Researcher: The target is thioredoxin from Clostridia: MIAMNSETFNQHVSAGERDVLVEFWAPWCVYCRRIAPALERVAEQYEGALAIGTVNIDEEPLLAAREQIEVIPTLILYRNGKALGSIVAPESKARIEEFIRQTRGA

The starting binder is a nanobody, numbered sequentially along its chain: EVQLQASGGGLVQPGGSLRLSCAASGITSNIVLQSWYRQAPGKQREVVATITRDGKTKYQDSVEGRFTISRDMAKNTVYLQMNSLKPEDTAVYFCNAWFGSDPSVSYWGQGTQVTVSS

The two are predicted to dock like this:
């Protein structure tokens, strides 16, 4: 998984050729820490097919505001710089996988 | 219930100063990230300054050096000192606070109007 700042977010999301899944999170977010192992397993499963990044909203508050994040964890799937869909507070690896499949197939 | 109340807006001449306040009430021990946003007519709301619980600040480029975010943790109040104000700073200013709830959510205050004109 790629820890993103504004520059690396633009490189992968805006200029990138692959779909990108981005998690918005923070160190003080208990839910975010609880789902982190599930997201890491998803990243291993989709290696090569889907770029997966993280944005720490404590370190990147301007980016989080620009992407209109009001709840964390929020995962957004991007294609060609545009958000295809988002999911708030997924509870499991299976739910994250379902979100990816439904959003990429739409 | 958490409530945020922004105040301190008004009419000021270019080059002037204003100090905005945002007081939080309710369950406030979990406030972890606080921000000031602004929205000019016909434009999208934008963040101008943020402060973390440990006091780290970040600013939008257009206000850096002119605006200062600060807070009084004992009063659960965040401030925005706005110096060297310009007509382009005219906007409704909003405060926003993140809480360490599960999942974590942010809350908005009511806006306060800042008008910079001669």
């Amino acid at each position: 998984m790629i820890a993103m700042n504004s520059e690396t977010f633009n490189q992968h999301v805006s200029a990138g050729e692959r779909d990108v899944l981005v998690e918005f999170w923070a160190p003080w977010c208990v839910y975010c820490r609880r789902i982190a192992p599930a997201l890491e397993r998803v990243a291993e499963q989709y290696e090569g097919a889907l770029a997966i990044g993280t944005v720490n909203i404590d370190e990147e508050p301007l980016l989080a505001a620009r992407e209109q994040i009001e709840v964390i964890p929020t995962l957004i799937l991007y294609r060609n710089g545009k958000a295809l869909g988002s999911i708030v507070a997924p509870e499991s690896k299976a739910r994250i996988e379902e979100f990816i499949r439904q959003t990429r197939g739409a | 219930e958490v409530q945020l109340q922004a105040s301190g807006g008004g009419l000021v001449q270019p080059g002037g100063s204003l100090r905005l306040s945002c007081a939080a009430s309710g369950i406030t021990s979990n406030i972890v990230l606080q921000s000031w946003y602004r929205q000019a007519p016909g434009k999208q709301r934008e963040v101008v300054a943020t402060i973390t619980r440990d006091g780290k600040t970040k600013y939008q480029d257009s206000v850096e050096g002119r605006f200062t975010i600060s807070r009084d943790m004992a009063k659960n109040t965040v401030y925005l000192q706005m110096n060297s104000l310009k007509p382009e700073d005219t906007a409704v200013y909003f405060c926003n606070a993140w809480f360490g709830s599960d999942p974590s959510v942010s809350y908005w205050g009511q806006g306060t109007q800042v008008t910079v004109s001669s």

Modeller: All structures and outcomes here are computed predictions, not measurements.

Researcher: Would ordering the mutant with L33F, Y59F and S106Y give me a better binder?

Modeller: No, it is predicted to be far worse. In the starting design, our template, binder L33 rests against target W28 and I57, binder Y59 grazes target L62, and binder S106 pairs its backbone with that of target E70. The mutant has no reliable pose, and no single swap can take the blame.

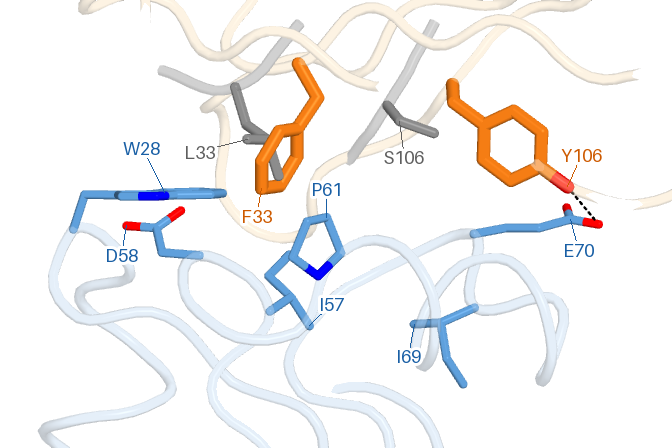
L33F and S106Y near target W28, I57, I69 and E70, with old side chains gray, new ones orange and target residues blue. Here and below, any dashes link polar atoms that lie close in one sampled model; a bond that most other predictions lack is treated as absent in the text.

Researcher: How would you categorise W98L: affinity-enhancing, reducing or neutral?

Modeller: Affinity-reducing, by prediction. Binder W98, in CDR3, lies against target W28, I57, I69, E70, V71 and I72. The leucine mutant cannot be placed with confidence. Leucine is also hydrophobic, but probably too small to cover this largely nonpolar patch as the broad indole ring does.

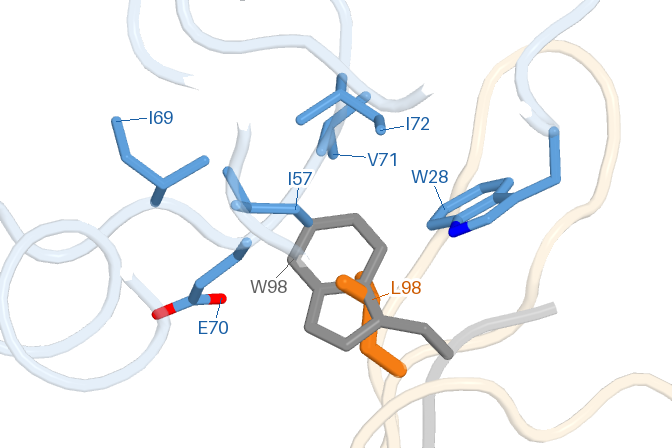
W98L among target W28, I57 and I69 to I72.

Researcher: Does D102E make the binder stick better?

Modeller: No, modelled binding stays roughly where it is. Binder D102 touches target Y31 and forms a salt bridge with target R34. The longer glutamate keeps Y31 and reaches target V30, but gives up the bridge. With small packing shifts elsewhere, the gains and losses may cancel.

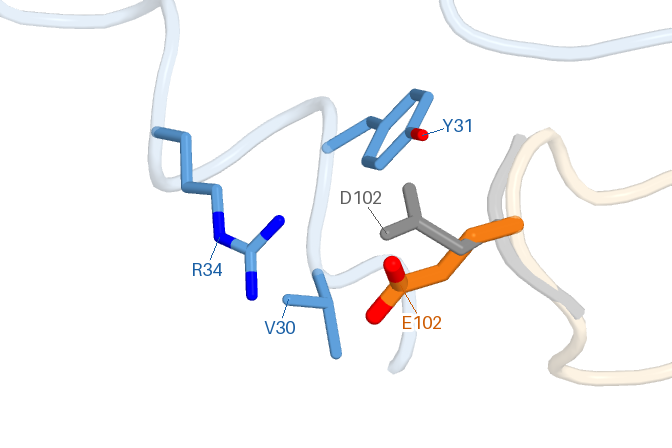
D102E beside target V30, Y31 and R34.

Researcher: What is the expected effect of K56H, W98P and V105T together?

Modeller: They are expected to diminish binding greatly. In the template, K56 has no steady partner, W98 covers the hydrophobic patch, and V105 meets target V71. No dependable pose emerges for the mutant. Proline removes the indole and constrains the backbone, so I suspect it after W98L, though the other swaps may contribute.

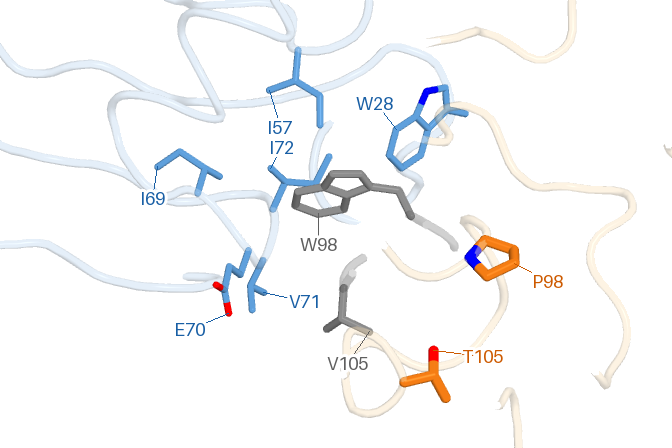
W98P and V105T laid onto the template's pose, with target W28, I57 and I69 to I72.

Researcher: Is S104Y expected to enhance or reduce affinity?

Modeller: It is expected to reduce it. Binder S104 nestles against target W28 and I72 and shares a backbone hydrogen bond with I72. With tyrosine, the binding arrangement becomes uncertain, so the contacts cannot show why this ring fares poorly.

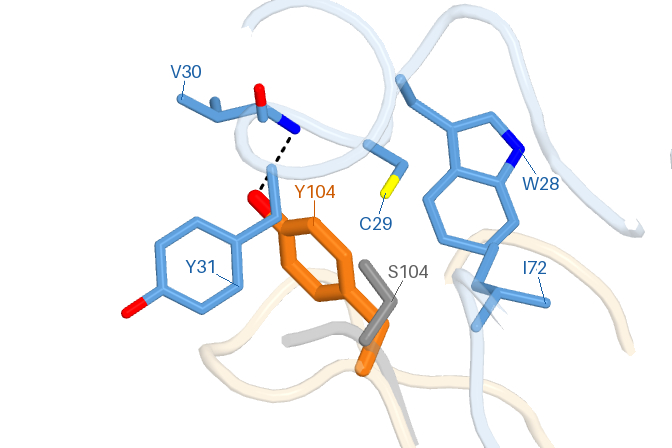
S104Y beside target W28 to Y31 and I72.

Researcher: Would S106Y alone give me a better binder?

Modeller: No, a worse one in the predictions. The template's S106 bonds to target E70 through its backbone, which tyrosine could do in principle, yet the mutant has no trustworthy pose. The drop is smaller than with L33F and Y59F included, suggesting that one or both add harm in that combination.

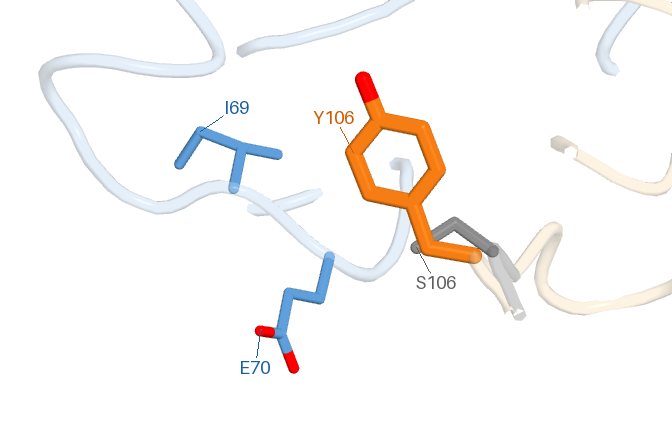
S106Y next to target I69 and E70.

Researcher: Which category does S104W fall into?

Modeller: Affinity-neutral, as computed. Tryptophan keeps serine's contacts with target W28 and I72, including the backbone bond, and adds target C29, V30 and Y31. However, binder D102 loses its bridge to target R34, and binder P103 leaves target V71, perhaps offsetting the gain. Bulk alone therefore seems not to explain the tyrosine result.

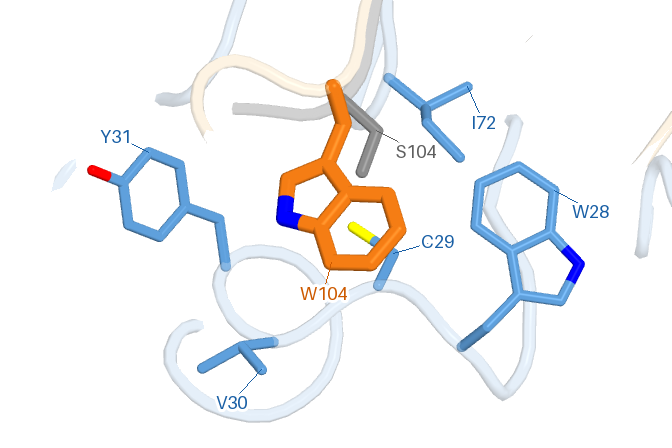
S104W with target W28, C29, V30, Y31 and I72.

Researcher: Does Y59R help the binder hold on?

Modeller: No, predicted binding hardly moves. Tyrosine and arginine alike only brush target L62, so this CDR2 position is probably too peripheral for the added charge to matter.

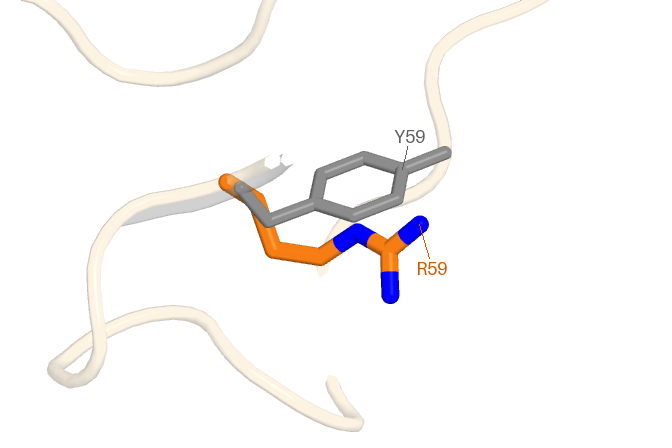
Y59R, with no target residue close enough to be drawn.

Researcher: What should I expect from S106R?

Modeller: Essentially no effect on computed binding. Arginine retains serine's backbone bond to target E70, lies against that glutamate and forms a salt bridge with it, and also hydrogen-bonds to the backbone of target I69. The cost of desolvating and ordering a long, charged side chain may consume what these contacts offer. The template keeps serine.

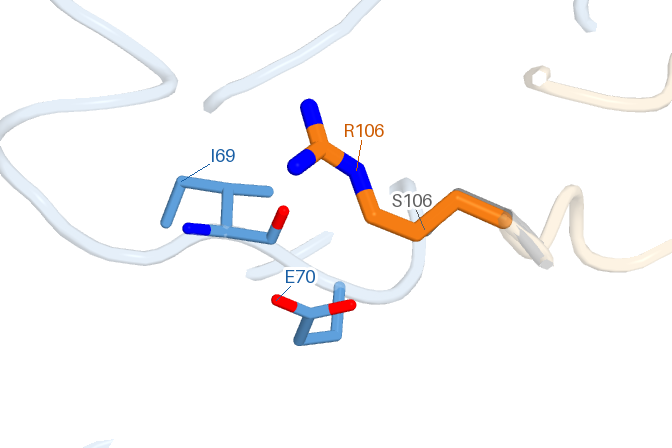
S106R alongside target I69 and E70.

Researcher: Is the combination of V32P, L33N and K58L enhancing or reducing?

Modeller: It is expected to be strongly reducing. Binder V32 and L33 both lean on target W28, with L33 also meeting target I57. Binder K58 lies along target E59 and P61 and hydrogen-bonds to the E59 backbone. The mutant cannot be positioned reliably. Proline may distort CDR1, asparagine puts a polar group against a nonpolar surface, and leucine's side chain cannot donate a hydrogen bond, but their effects are not separable.

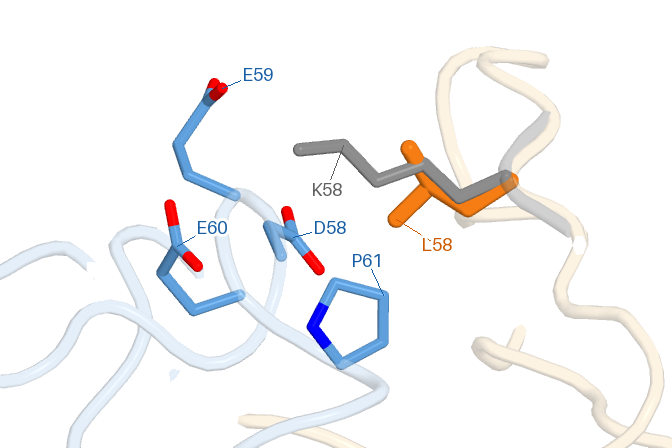
K58L laid onto the template's pose, near target D58 to P61.

Researcher: Would ordering V105L get me a better binder?

Modeller: No, it is modelled as equivalent. Both side chains sit against target V71, and leucine finds no additional partner. Valine apparently supplies enough hydrophobic surface already.

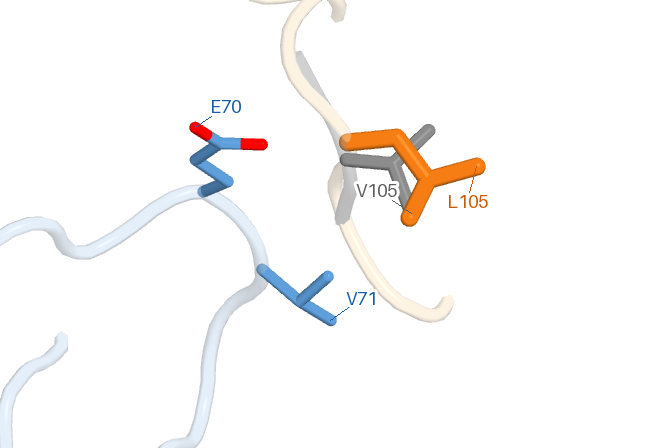
V105L beside target E70 and V71.

Researcher: How do you classify L33V, F99L and S104M together?

Modeller: As affinity-reducing in the predictions. All three template residues meet target W28, F99 only faintly, while L33 also reaches target I57 and S104 target I72. The mutant's pose is unresolved. Reshaping several neighbours of W28 at once may spoil the fit, but no swap is singled out.

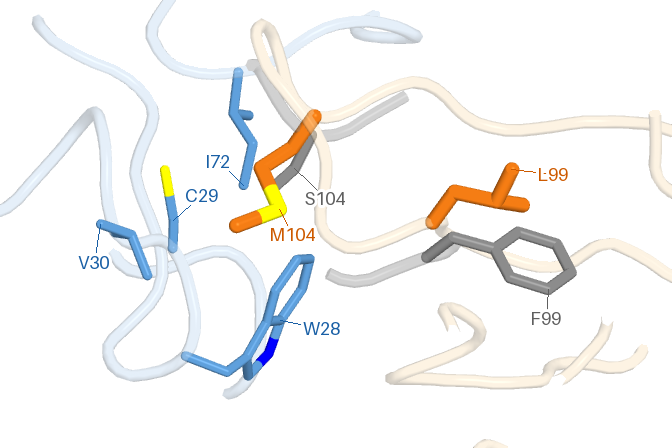
S104M and F99L near target W28, C29, V30 and I72.

Researcher: Does G100A make the binder stick better?

Modeller: Yes, it improves predicted binding greatly, and this mutant becomes the template. Glycine and alanine both merely skim target W28. Elsewhere, binder K58 stops packing against target E59, as it does in several neutral mutants, so the contacts do not explain the gain. One possibility is that alanine, with less backbone freedom than glycine, steadies CDR3 in its binding shape.

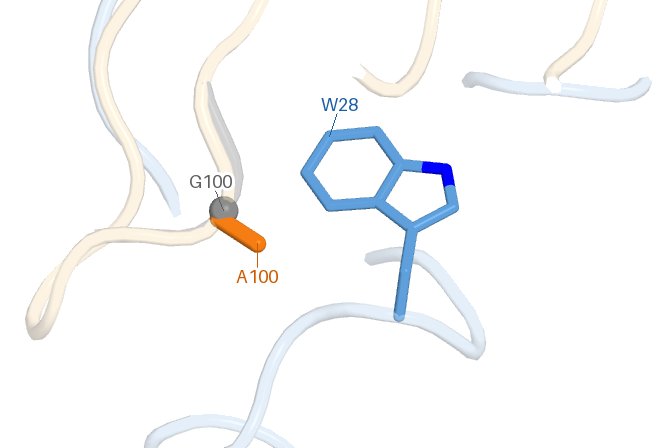
G100A with target W28.

Researcher: On that template, what is the expected effect of L33I?

Modeller: No appreciable effect is expected, so leucine stays. Binder L33 now contacts only target I57, whereas isoleucine reaches target W28 too. The two equally sized hydrophobic side chains seem to serve about equally well, despite their different branching.

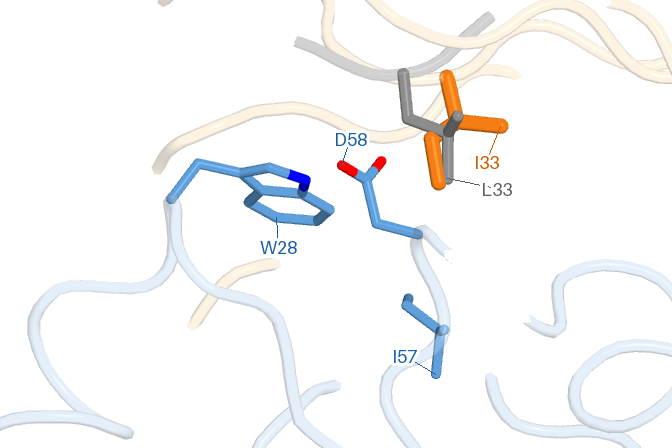
L33I near target W28, I57 and D58.

Researcher: Are R53S, F99L and S104A together enhancing or reducing?

Modeller: They are expected to be enhancing, and all three join G100A in the template. Binder R53 only grazes target W28, whereas serine hydrogen-bonds to target D58, and neighbouring binder T52 now rests on D58 too. Binder F99's faint touch on W28 disappears with leucine. Alanine at binder position 104 drops the contact serine has with target C29 in the G100A background, but keeps W28, I72 and the backbone bond. A smaller residue at 53 may let CDR2 settle closer, though the credit belongs to the set.

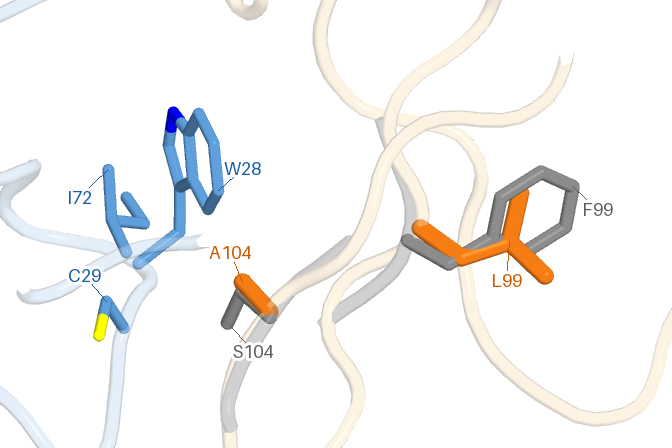
S104A and F99L beside target W28, C29 and I72.

Researcher: Would V32R give me a better binder than I have now?

Modeller: Yes, a better one by prediction, and it is carried into the template. Arginine lies against target W28 as valine does, while binder K56 gains a salt bridge with target E59. A longer side chain may cover the indole more effectively, or the benefit may come indirectly through that bridge.

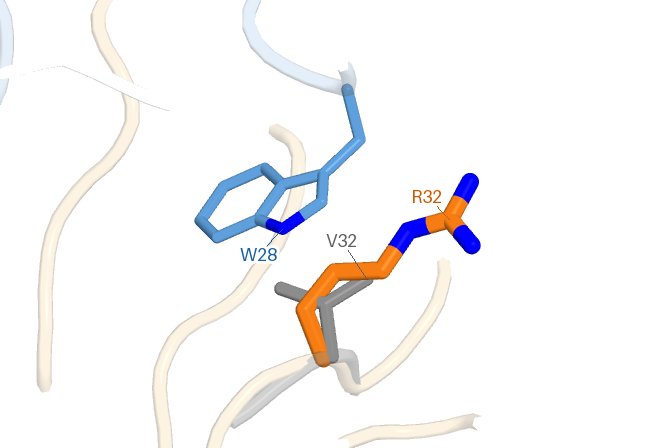
V32R next to target W28.

Researcher: How would you categorise R32M?

Modeller: Affinity-neutral, as modelled, so the template keeps arginine. Methionine maintains the contact with target W28 without a charge, suggesting that reach matters more than charge here.

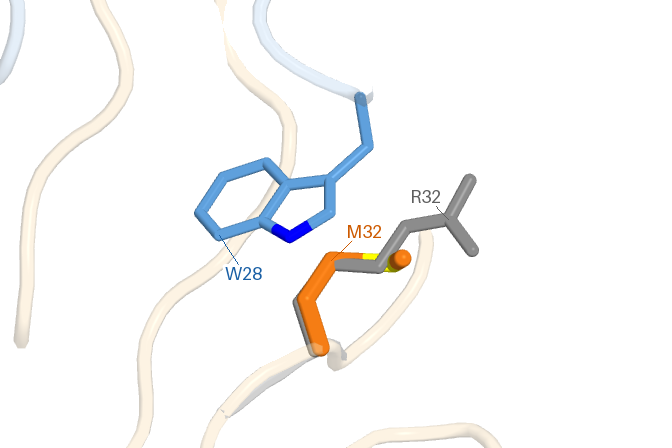
R32M beside target W28.

Researcher: Which design comes out best overall?

Modeller: The one carrying V32R, R53S, F99L, G100A and S104A. It is predicted to bind far better than the start, with a confidently modelled interface: EVQLQASGGGLVQPGGSLRLSCAASGITSNIRLQSWYRQAPGKQREVVATITSDGKTKYQDSVEGRFTISRDMAKNTVYLQMNSLKPEDTAVYFCNAWLASDPAVSYWGQGTQVTVSS

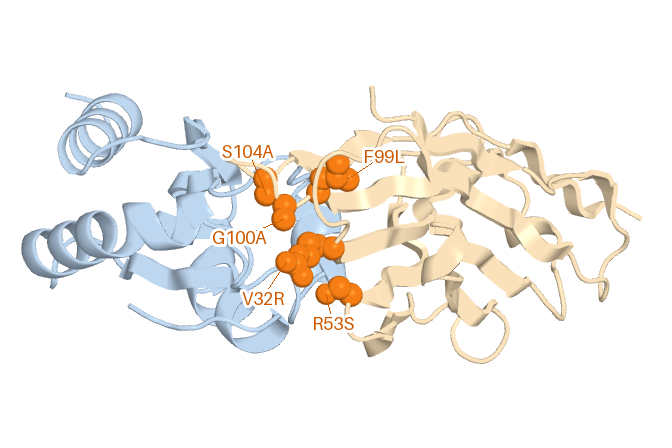
The whole final complex, with the target pale blue, the binder pale orange and side chains that differ from the start as orange spheres.

Researcher: What does this target want from a binder?

Modeller: The predictions favor hydrophobic cover over target W28, I57, V71 and I72. On the binder, that means tryptophan at 98, a long side chain such as arginine or methionine at 32, leucine or isoleucine at 33, and valine or leucine at 105. Binder positions 104 and 106 supply backbone hydrogen bonds to target I72 and E70, and small side chains suffice there. Alanine is strongly favored over glycine at binder position 100, possibly for loop shape.

Around that core, the best design meets target D58 and E59 with polar CDR2 residues, T52, K56 and K58, while serine at 53 is favored only as part of a set. Binder D102 pairs with target R34, although that bridge can be traded for other contacts. Binder Y37, V47 and T50 cover target P61, L62 and A65, and binder P103 meets target Y31, V71 and A89, but alternatives at those positions are untested.

The predictions argue against shrinking binder W98, placing tyrosine at 104 or 106, or combining V32P, L33N and K58L. They also give no reason to enlarge a side chain just to add contacts, since S104W and S106R both do so without improving computed binding.